# Side-chain replacements in a minibinder against a fungal serine hydrolase domain-containing protein

The target was a serine hydrolase domain-containing protein from Eurotiomycetes.

Target sequence: MTILCLHGGFGSAKSFEIQLDPLTSVYQSLYPEISFHYIDGGHRSDAPPESQGYFGPPPHYRFLEHDGIERSDDIMHRIRQLPRGATAEDTMRVLMNEHAMMSAACVREALDRLFRILDENPEIDGVLGFSEGATVASTLLLEEERLVRETGRRRRLQYGVFLAGWSPLRIVGDRVKGCVADECEDIIEVPTCHIIGANDPYVDGTMALYGMCDPDTAIMFDHGKGHTIPRDVATMKEAAEGIEQTRRRGIAAADA

Starting minibinder sequence: MERVFSFSAKVDDDSSSSRRLRRLFRLVEKMVEFGEKRGREVTVIIEFDSDDRRVYATIVWRD

In silico complex, binder last:
Amino acid sequence: MTILCLHGGFGSAKSFEIQLDPLTSVYQSLYPEISFHYIDGGHRSDAPPESQGYFGPPPHYRFLEHDGIERSDDIMHRIRQLPRGATAEDTMRVLMNEHAMMSAACVREALDRLFRILDENPEIDGVLGFSEGATVASTLLLEEERLVRETGRRRRLQYGVFLAGWSPLRIVGDRVKGCVADECEDIIEVPTCHIIGANDPYVDGTMALYGMCDPDTAIMFDHGKGHTIPRDVATMKEAAEGIEQTRRRGIAAADA
Amino acid sequence: MERVFSFSAKVDDDSSSSRRLRRLFRLVEKMVEFGEKRGREVTVIIEFDSDDRRVYATIVWRD
């Protein structure tokens, strides 16, 4: 049983394995039969030199190429300019001004690549993502929900784990939009575990993702910090227990 | 510290409205549960905006 692990922006399979090691070490000490499968994003995208202290040395990758017209470099400014009383859905629409950042072709290519990886790795039965990787993970889960419903596809992914994630993406014609619960009828129906930081400046986007998931099976763990993965053992043990609860629930539902 | 989260559900005259409202209120229930698990005081405000035809839920977490 294997969890597919998707890194954040300016990440890599290698750097994400290091970043996630406090969590996966605790998890595997409790549940030694569980494996983690790391992949690089399909597009080389090195962090600017001034931010490499945070992201580490290149090479860096992204799962979604920013091949749109508009740049996202002012996104935090746009969030701060939202009217008082903005919903998580409103905030996510600002964060995911997605028709300006990436093309439908880019999102489709990323999904096709990920489905090929699932086909090539039959032991993968769940997905985990951090930041951009969580957006990609949730997009993959939502697309599989659609395929199960519309084509009778056998479900491969039985649960999802999101660390500081944002809402899934949706292709609408030749555009890309964020899926938000006040506009989208489809949900991620498999069990999900949401690992969040209440002090994350993007936490409203994380709440919008939570709203896209089945509330009967979704769980949330708030580590109280920012846009990061905590490293202390006590926090990681609690997170690991939440992930295992989610995994067991997803597997049990698949066997029923 | 105080964190404020707001969500909404559109209320139309179709069967989807009941499903959206149920999801919204279960989300609210879970937000209360998660806040209280962390020792927070949690306030919930529910409003219907008839012009927008939306139910808004505001959850306030206070440390």

All structures and binding effects described here were predicted by computation, and none was measured in a laboratory.

## Leucine in place of Phe7

With leucine in place of the binder's Phe7, the interface was predicted to bind worse. The phenylalanine, on the first strand, had rested against Ala88, Glu89 and Met207 of the target. Leucine only grazed Thr87, Ala88 and Glu89 and did not reach Met207. Contacts also shifted around binder residues Phe34 and Arg54, but the simplest inference was that the smaller side chain left a partly hydrophobic site underfilled. Phe7 was retained.

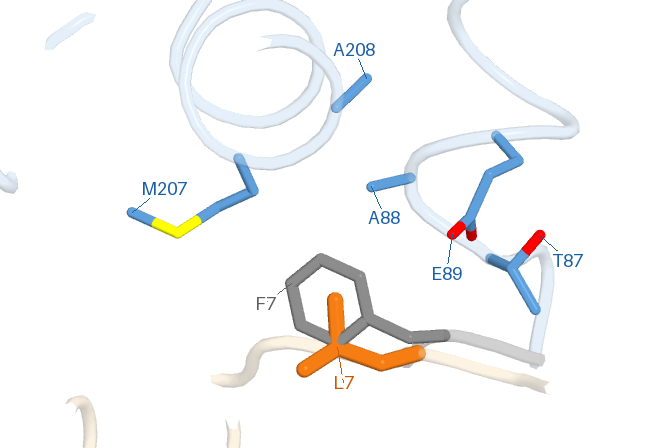
Leucine (orange) in place of the binder's Phe7 (gray), with target residues including Ala88, Glu89 and Met207 in blue. In every panel, a dashed line is a polar contact in that particular model; the description keeps to bonds found in a majority of the models.

## Alanine in place of Arg3

Alanine in place of Arg3 on the binder increased predicted affinity relative to the starting design. The arginine, early in the first strand, had formed a hydrogen bond to the backbone of target Ala198, whereas alanine made no lasting contact. The contacts alone did not explain the gain, though confining a long, charged side chain may have cost more than its bond returned. This variant became the working design.

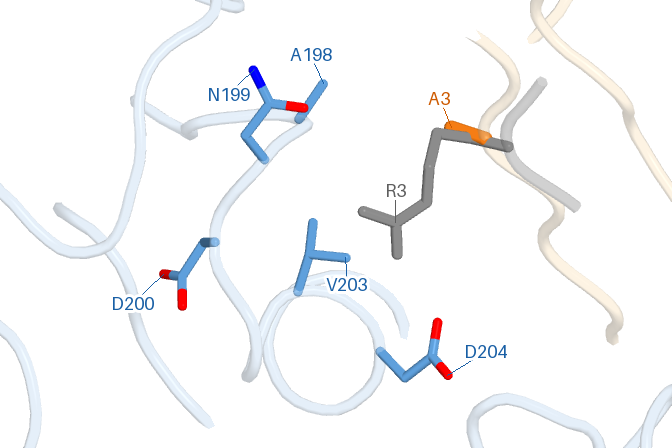
Alanine in place of binder Arg3, near target Ala198, Asn199 and Val203.

## Glycine in place of Arg40

By the model's reckoning, the variant with glycine in place of Arg40 was a weaker binder than the working design. This loop arginine had formed a salt bridge with target Asp222, which glycine could not supply. Binder Arg38 took up a bridge to the same aspartate but lost its hydrogen bond to that residue's backbone, and binder Arg23 lost contact with target Ala181 and Pro215. The substitute bridge apparently did not compensate, and Arg40 stayed.

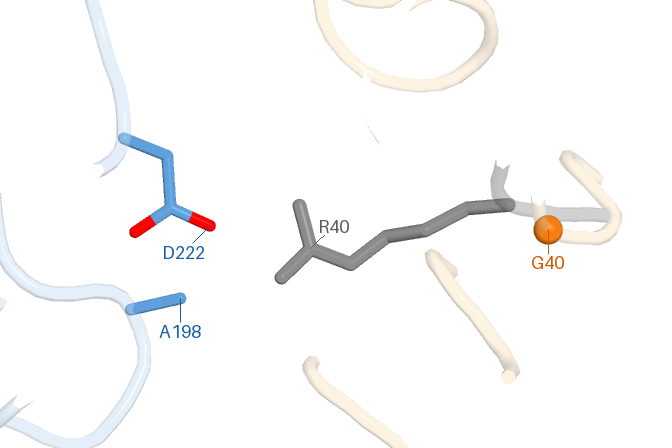
Glycine in place of binder Arg40, with target Ala198 and Asp222.

## Phenylalanine in place of Arg23

The result for phenylalanine in place of Arg23 was that predicted binding deteriorated sharply. From the binder's first helix, the arginine had lain against target Ile187 and Pro215 while donating a hydrogen bond to the backbone of Ala181. The variant could not be placed reliably on the target, so its contacts were unknown. A phenyl ring offers nonpolar surface but no donor for such a bond, which may explain the loss. The replacement was dropped.

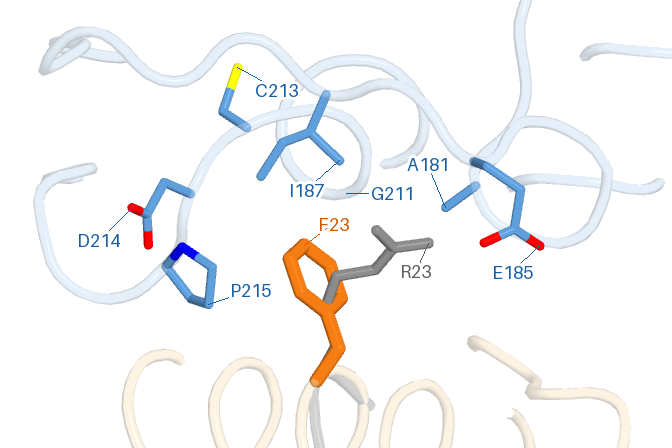
Phenylalanine in place of binder Arg23, with target Ala181, Ile187 and Pro215.

## Tryptophan in place of Lys30

For the variant with tryptophan in place of Lys30, the modelled interface bound far worse. The lysine, on the binder's first helix, had only brushed target Tyr210 and Pro215, and with tryptophan no dependable arrangement of the complex emerged. Since there was little contact to lose, the bulky, rigid indole may simply have been hard to accommodate. Lys30 remained.

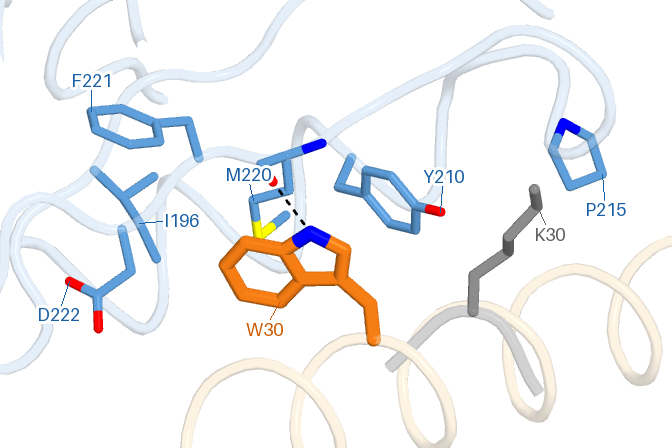
Tryptophan in place of binder Lys30, with target Tyr210, Pro215 and Met220.

## Tyrosine in place of Phe34

Tyrosine in place of Phe34, on the binder's first helix, raised computed affinity above that of the working design. Phenylalanine had contacted target Tyr210, Ile219 and Met220. Tyrosine lay instead along Met220, Phe221 and Asp222 and hydrogen-bonded to the Asp222 backbone. A ring tipped with a hydroxyl plausibly suited this target strand, which offered both nonpolar surface and an accessible backbone.

Among the accompanying shifts, binder Trp61 replaced binder Met31 against target Met220, and binder Arg38 gave up its own bond to the Asp222 backbone. Tyr34 was carried forward with Ala3.

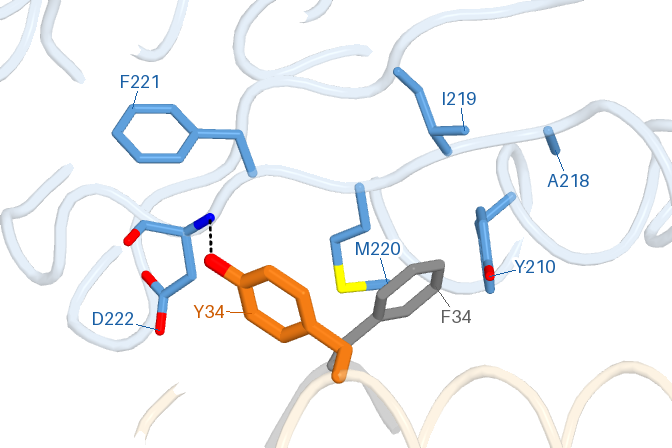
Tyrosine in place of binder Phe34, beside target Met220, Phe221 and Asp222.

## Arginine in place of Lys30

In the model, the variant with arginine in place of Lys30 was about as good a binder as the working design. Lysine had skimmed target Tyr210, Pro215 and Asp216, while arginine settled against Pro215. The position seemed to tolerate another flexible, positive side chain where it had not tolerated tryptophan, but the closer contact brought no evident benefit. Lys30 was kept.

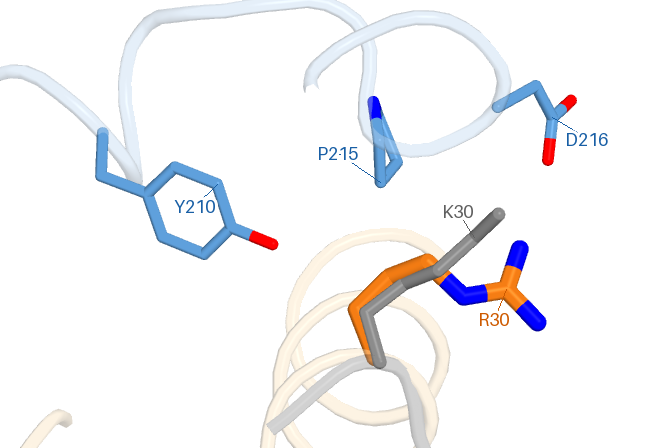
Arginine in place of binder Lys30, with target Tyr210, Pro215 and Asp216.

## Leucine in place of Val55

The outcome for leucine in place of Val55 was that predicted binding improved. Neither side chain, on the binder's third strand, made persistent contact with the target, so the interface offered no explanation. The larger leucine may have filled the binder's own interior better and steadied its fold. Leu55 joined Ala3 and Tyr34 in the working design.

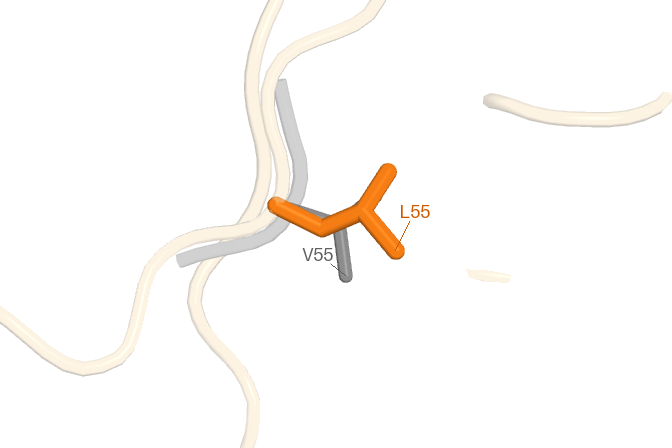
Leucine in place of binder Val55, with no target residue near enough to be drawn.

## Threonine in place of Leu27

With threonine in place of Leu27, the interface was expected to bind worse. Both residues touched target Tyr210 from the binder's first helix, but the shorter, more polar threonine probably covered the aromatic side chain less well. Elsewhere, binder Lys30 gained a hydrogen bond to the backbone of target Pro215, and binder Ser16 lost one to target Glu185. Leu27 was retained.

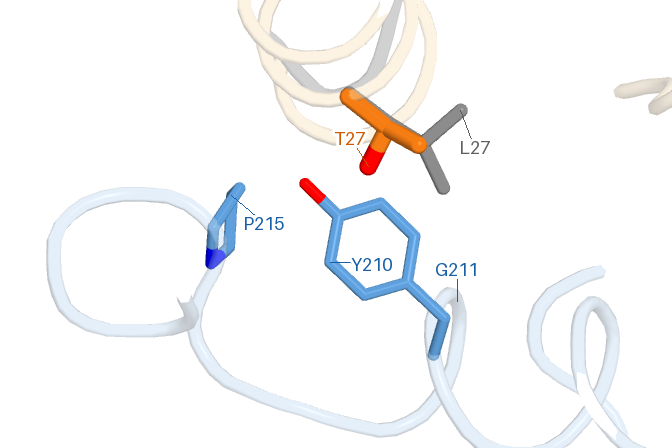
Threonine in place of binder Leu27, with target Tyr210, Gly211 and Pro215.

## Arginine in place of Lys10

Arginine in place of Lys10, on the binder's first strand, decreased predicted affinity relative to the working design. The charge was conserved, and neither residue engaged the target consistently. The hydrogen bond from binder Ser16 to target Glu185 again disappeared, but its link to the replacement was unclear, leaving the result largely unexplained. Lys10 stayed.

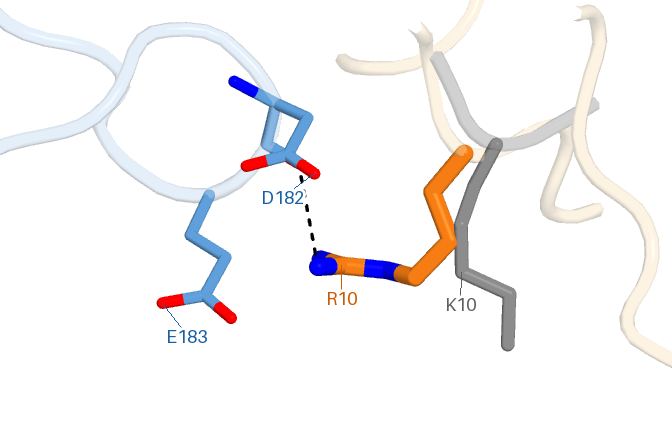
Arginine in place of binder Lys10, with target Asp182 and Glu183.

## Arginine in place of Ala3

The variant with arginine in place of Ala3, which restored the starting residue, was computed to be a weaker binder than the working design. Arginine leaned on target Ala198, which alanine had scarcely reached. However, binder Ser16 lost its bond to target Glu185, and binder Arg20 lost contact with target Asp182. Alanine, now favored over arginine in two backgrounds despite touching the target less, was kept.

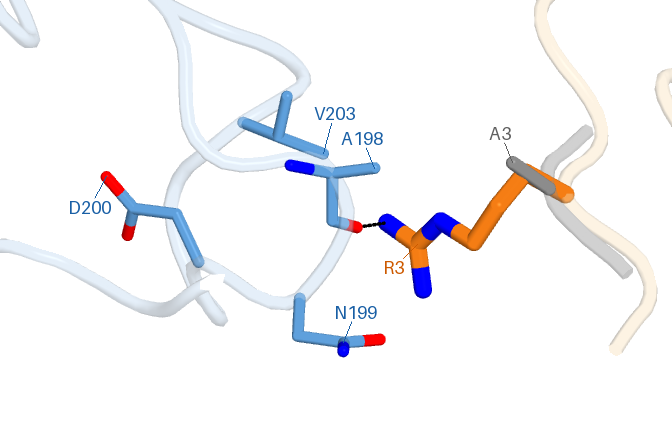
Arginine in place of binder Ala3, near target Ala198, Asn199 and Asp200.

## Lysine in place of Tyr34

For lysine in place of Tyr34, the finding was that modelled binding deteriorated greatly. The binder's tyrosine had covered target Met220, Phe221 and Asp222 and bonded to the Asp222 backbone, whereas the lysine variant yielded no trustworthy bound structure. A positive charge near the aspartate was apparently no substitute for the ring that tyrosine and phenylalanine share. Tyr34 remained.

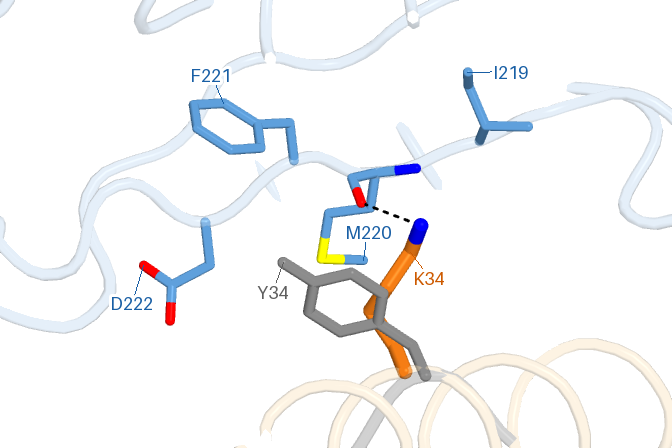
Lysine in place of binder Tyr34, with the target stretch from Ile219 to Asp222.

## Proline in place of Arg20

With proline in place of Arg20, the interface was predicted to bind worse. The arginine had rested on target Asp182 and formed a salt bridge with Glu185, while proline maintained no contact. The binder's Ser16 and Arg19 also let go of Glu185, and its Arg23 shifted away from target Ile187. New hydrogen bonds, including one from binder Ser8 to target Asp182, did not offset these losses. Proline lacks a backbone amide hydrogen and may have distorted the first helix. It was not adopted.

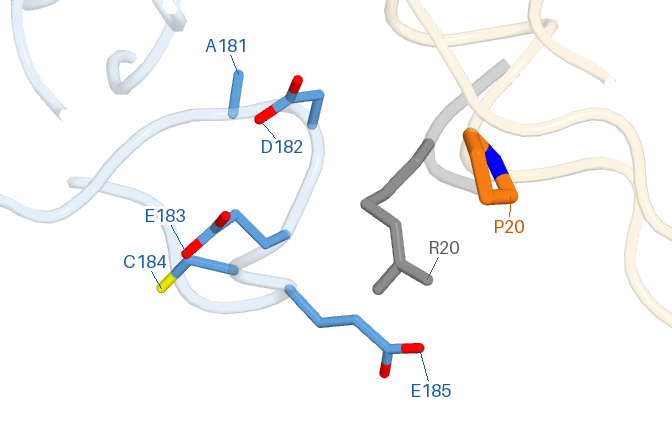
Proline in place of binder Arg20, near target Asp182 and Glu185.

## Lysine in place of Ser8

Lysine in place of Ser8, on the binder's first strand, lowered computed affinity far below that of the working design. It preserved serine's backbone hydrogen bond to target Glu89, pressed against Thr87, Glu89 and Asp182, and added salt bridges to Asp90 and Asp182. It also brought its positive charge close to target Arg93. Repulsion, crowding or the cost of stripping water from the lysine may have outweighed the added contacts. Ser8 was retained.

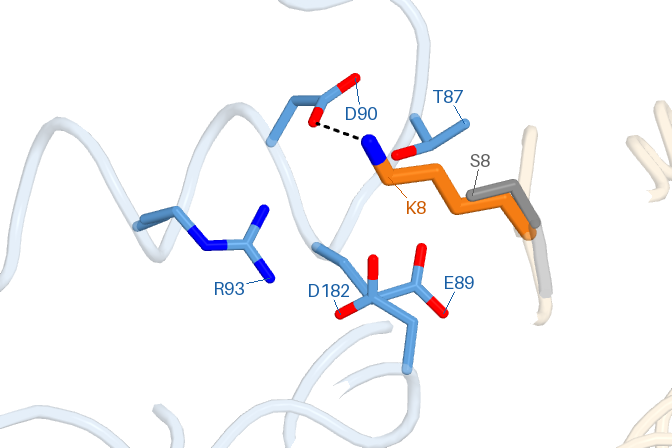
Lysine in place of binder Ser8, among target Glu89, Asp90, Arg93 and Asp182.

## Tryptophan in place of Arg23

By the model's estimate, the variant with tryptophan in place of Arg23 was a much weaker binder than the working design. In that design, the arginine bonded to the backbones of target Ala181 and Cys184 and lay against Ile187 and Pro215. Tryptophan preserved only the Ile187 contact. As with phenylalanine, a rigid ring seemed unable to stand in for a long chain with a hydrogen-bonding tip. Arg23 stayed.

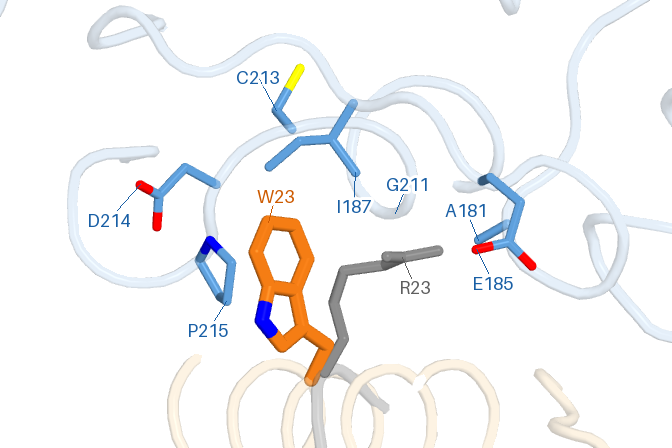
Tryptophan in place of binder Arg23, with target Ala181, Ile187 and Pro215.

## Histidine in place of Arg23

The result for histidine in place of Arg23 was a steep deterioration in predicted binding. Histidine still touched target Ile187 and Pro215, but bonded to the backbone of Gly211 instead of Ala181 and Cys184. Farther along the helix, binder Tyr34 left target Phe221 and Asp222 and bonded to the Ala218 backbone. Taken together, the ring replacements suggested that arginine's reach, charge and hydrogen bonds helped to seat the helix. The working design was unchanged.

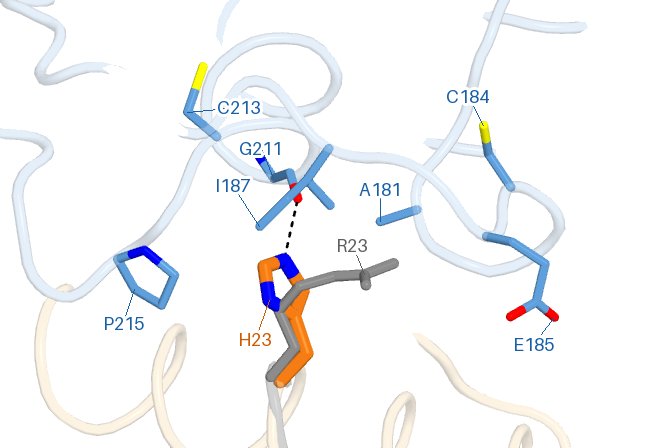
Histidine in place of binder Arg23, with target Cys184, Ile187, Gly211 and Pro215.

## Valine in place of Arg20

For the variant with valine in place of Arg20, the modelled interface bound about as well as before. Valine lacked arginine's salt bridge to target Glu185 and made only glancing contact with Ala181, Asp182 and Cys184, while binder Arg23 gained a hydrogen bond to the Glu185 backbone. The bridge thus appeared dispensable, and proline's penalty more likely came from disturbing the helix and its neighboring contacts. With no gain, Arg20 was kept.

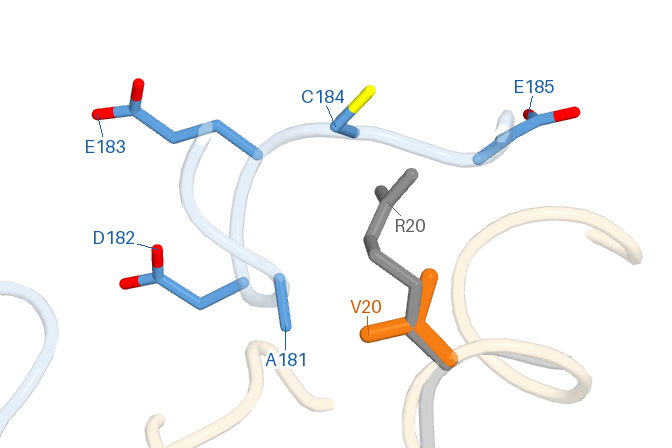
Valine in place of binder Arg20, near target Ala181, Asp182, Cys184 and Glu185.

## The final design and what the target favored

The best design carried alanine in place of Arg3, tyrosine in place of Phe34 and leucine in place of Val55. It was predicted to bind far better than the starting design, through a confidently modelled interface.

Final sequence: MEAVFSFSAKVDDDSSSSRRLRRLFRLVEKMVEYGEKRGREVTVIIEFDSDDRRLYATIVWRD

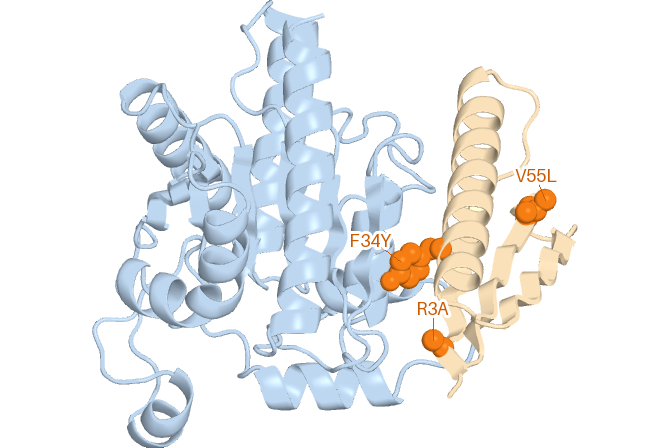
The final complex, with the target in pale blue, the binder in pale orange and its Ala3, Tyr34 and Leu55 side chains as orange spheres.

The predictions favored an interface carried mainly by the binder's first strand and first helix. On the strand, Phe5 and Phe7 covered target Met207, with the ring preferred to leucine at position 7, while the backbones of Ser6 and Ser8 bonded to target Ala88 and Glu89. On the helix, they favored arginine at position 23 to reach the target backbone at Ala181 and Cys184, hydrophobic leucine at 27 against target Tyr210, and tyrosine at 34 to provide both a ring and a hydrogen bond along target Met220 to Asp222. Elsewhere, they preferred arginine at 40 to pair with target Asp222, and alanine at 3 and leucine at 55, which contributed little or no direct contact.

The predictions disfavored rings at binder position 23, tryptophan at 30, lysine at 8 or 34, proline at 20 and arginine at 3 or 10. Although this target surface was rich in acidic residues, no replacement that added positive charge improved predicted binding, so the placement of a charge appeared to matter more than its presence.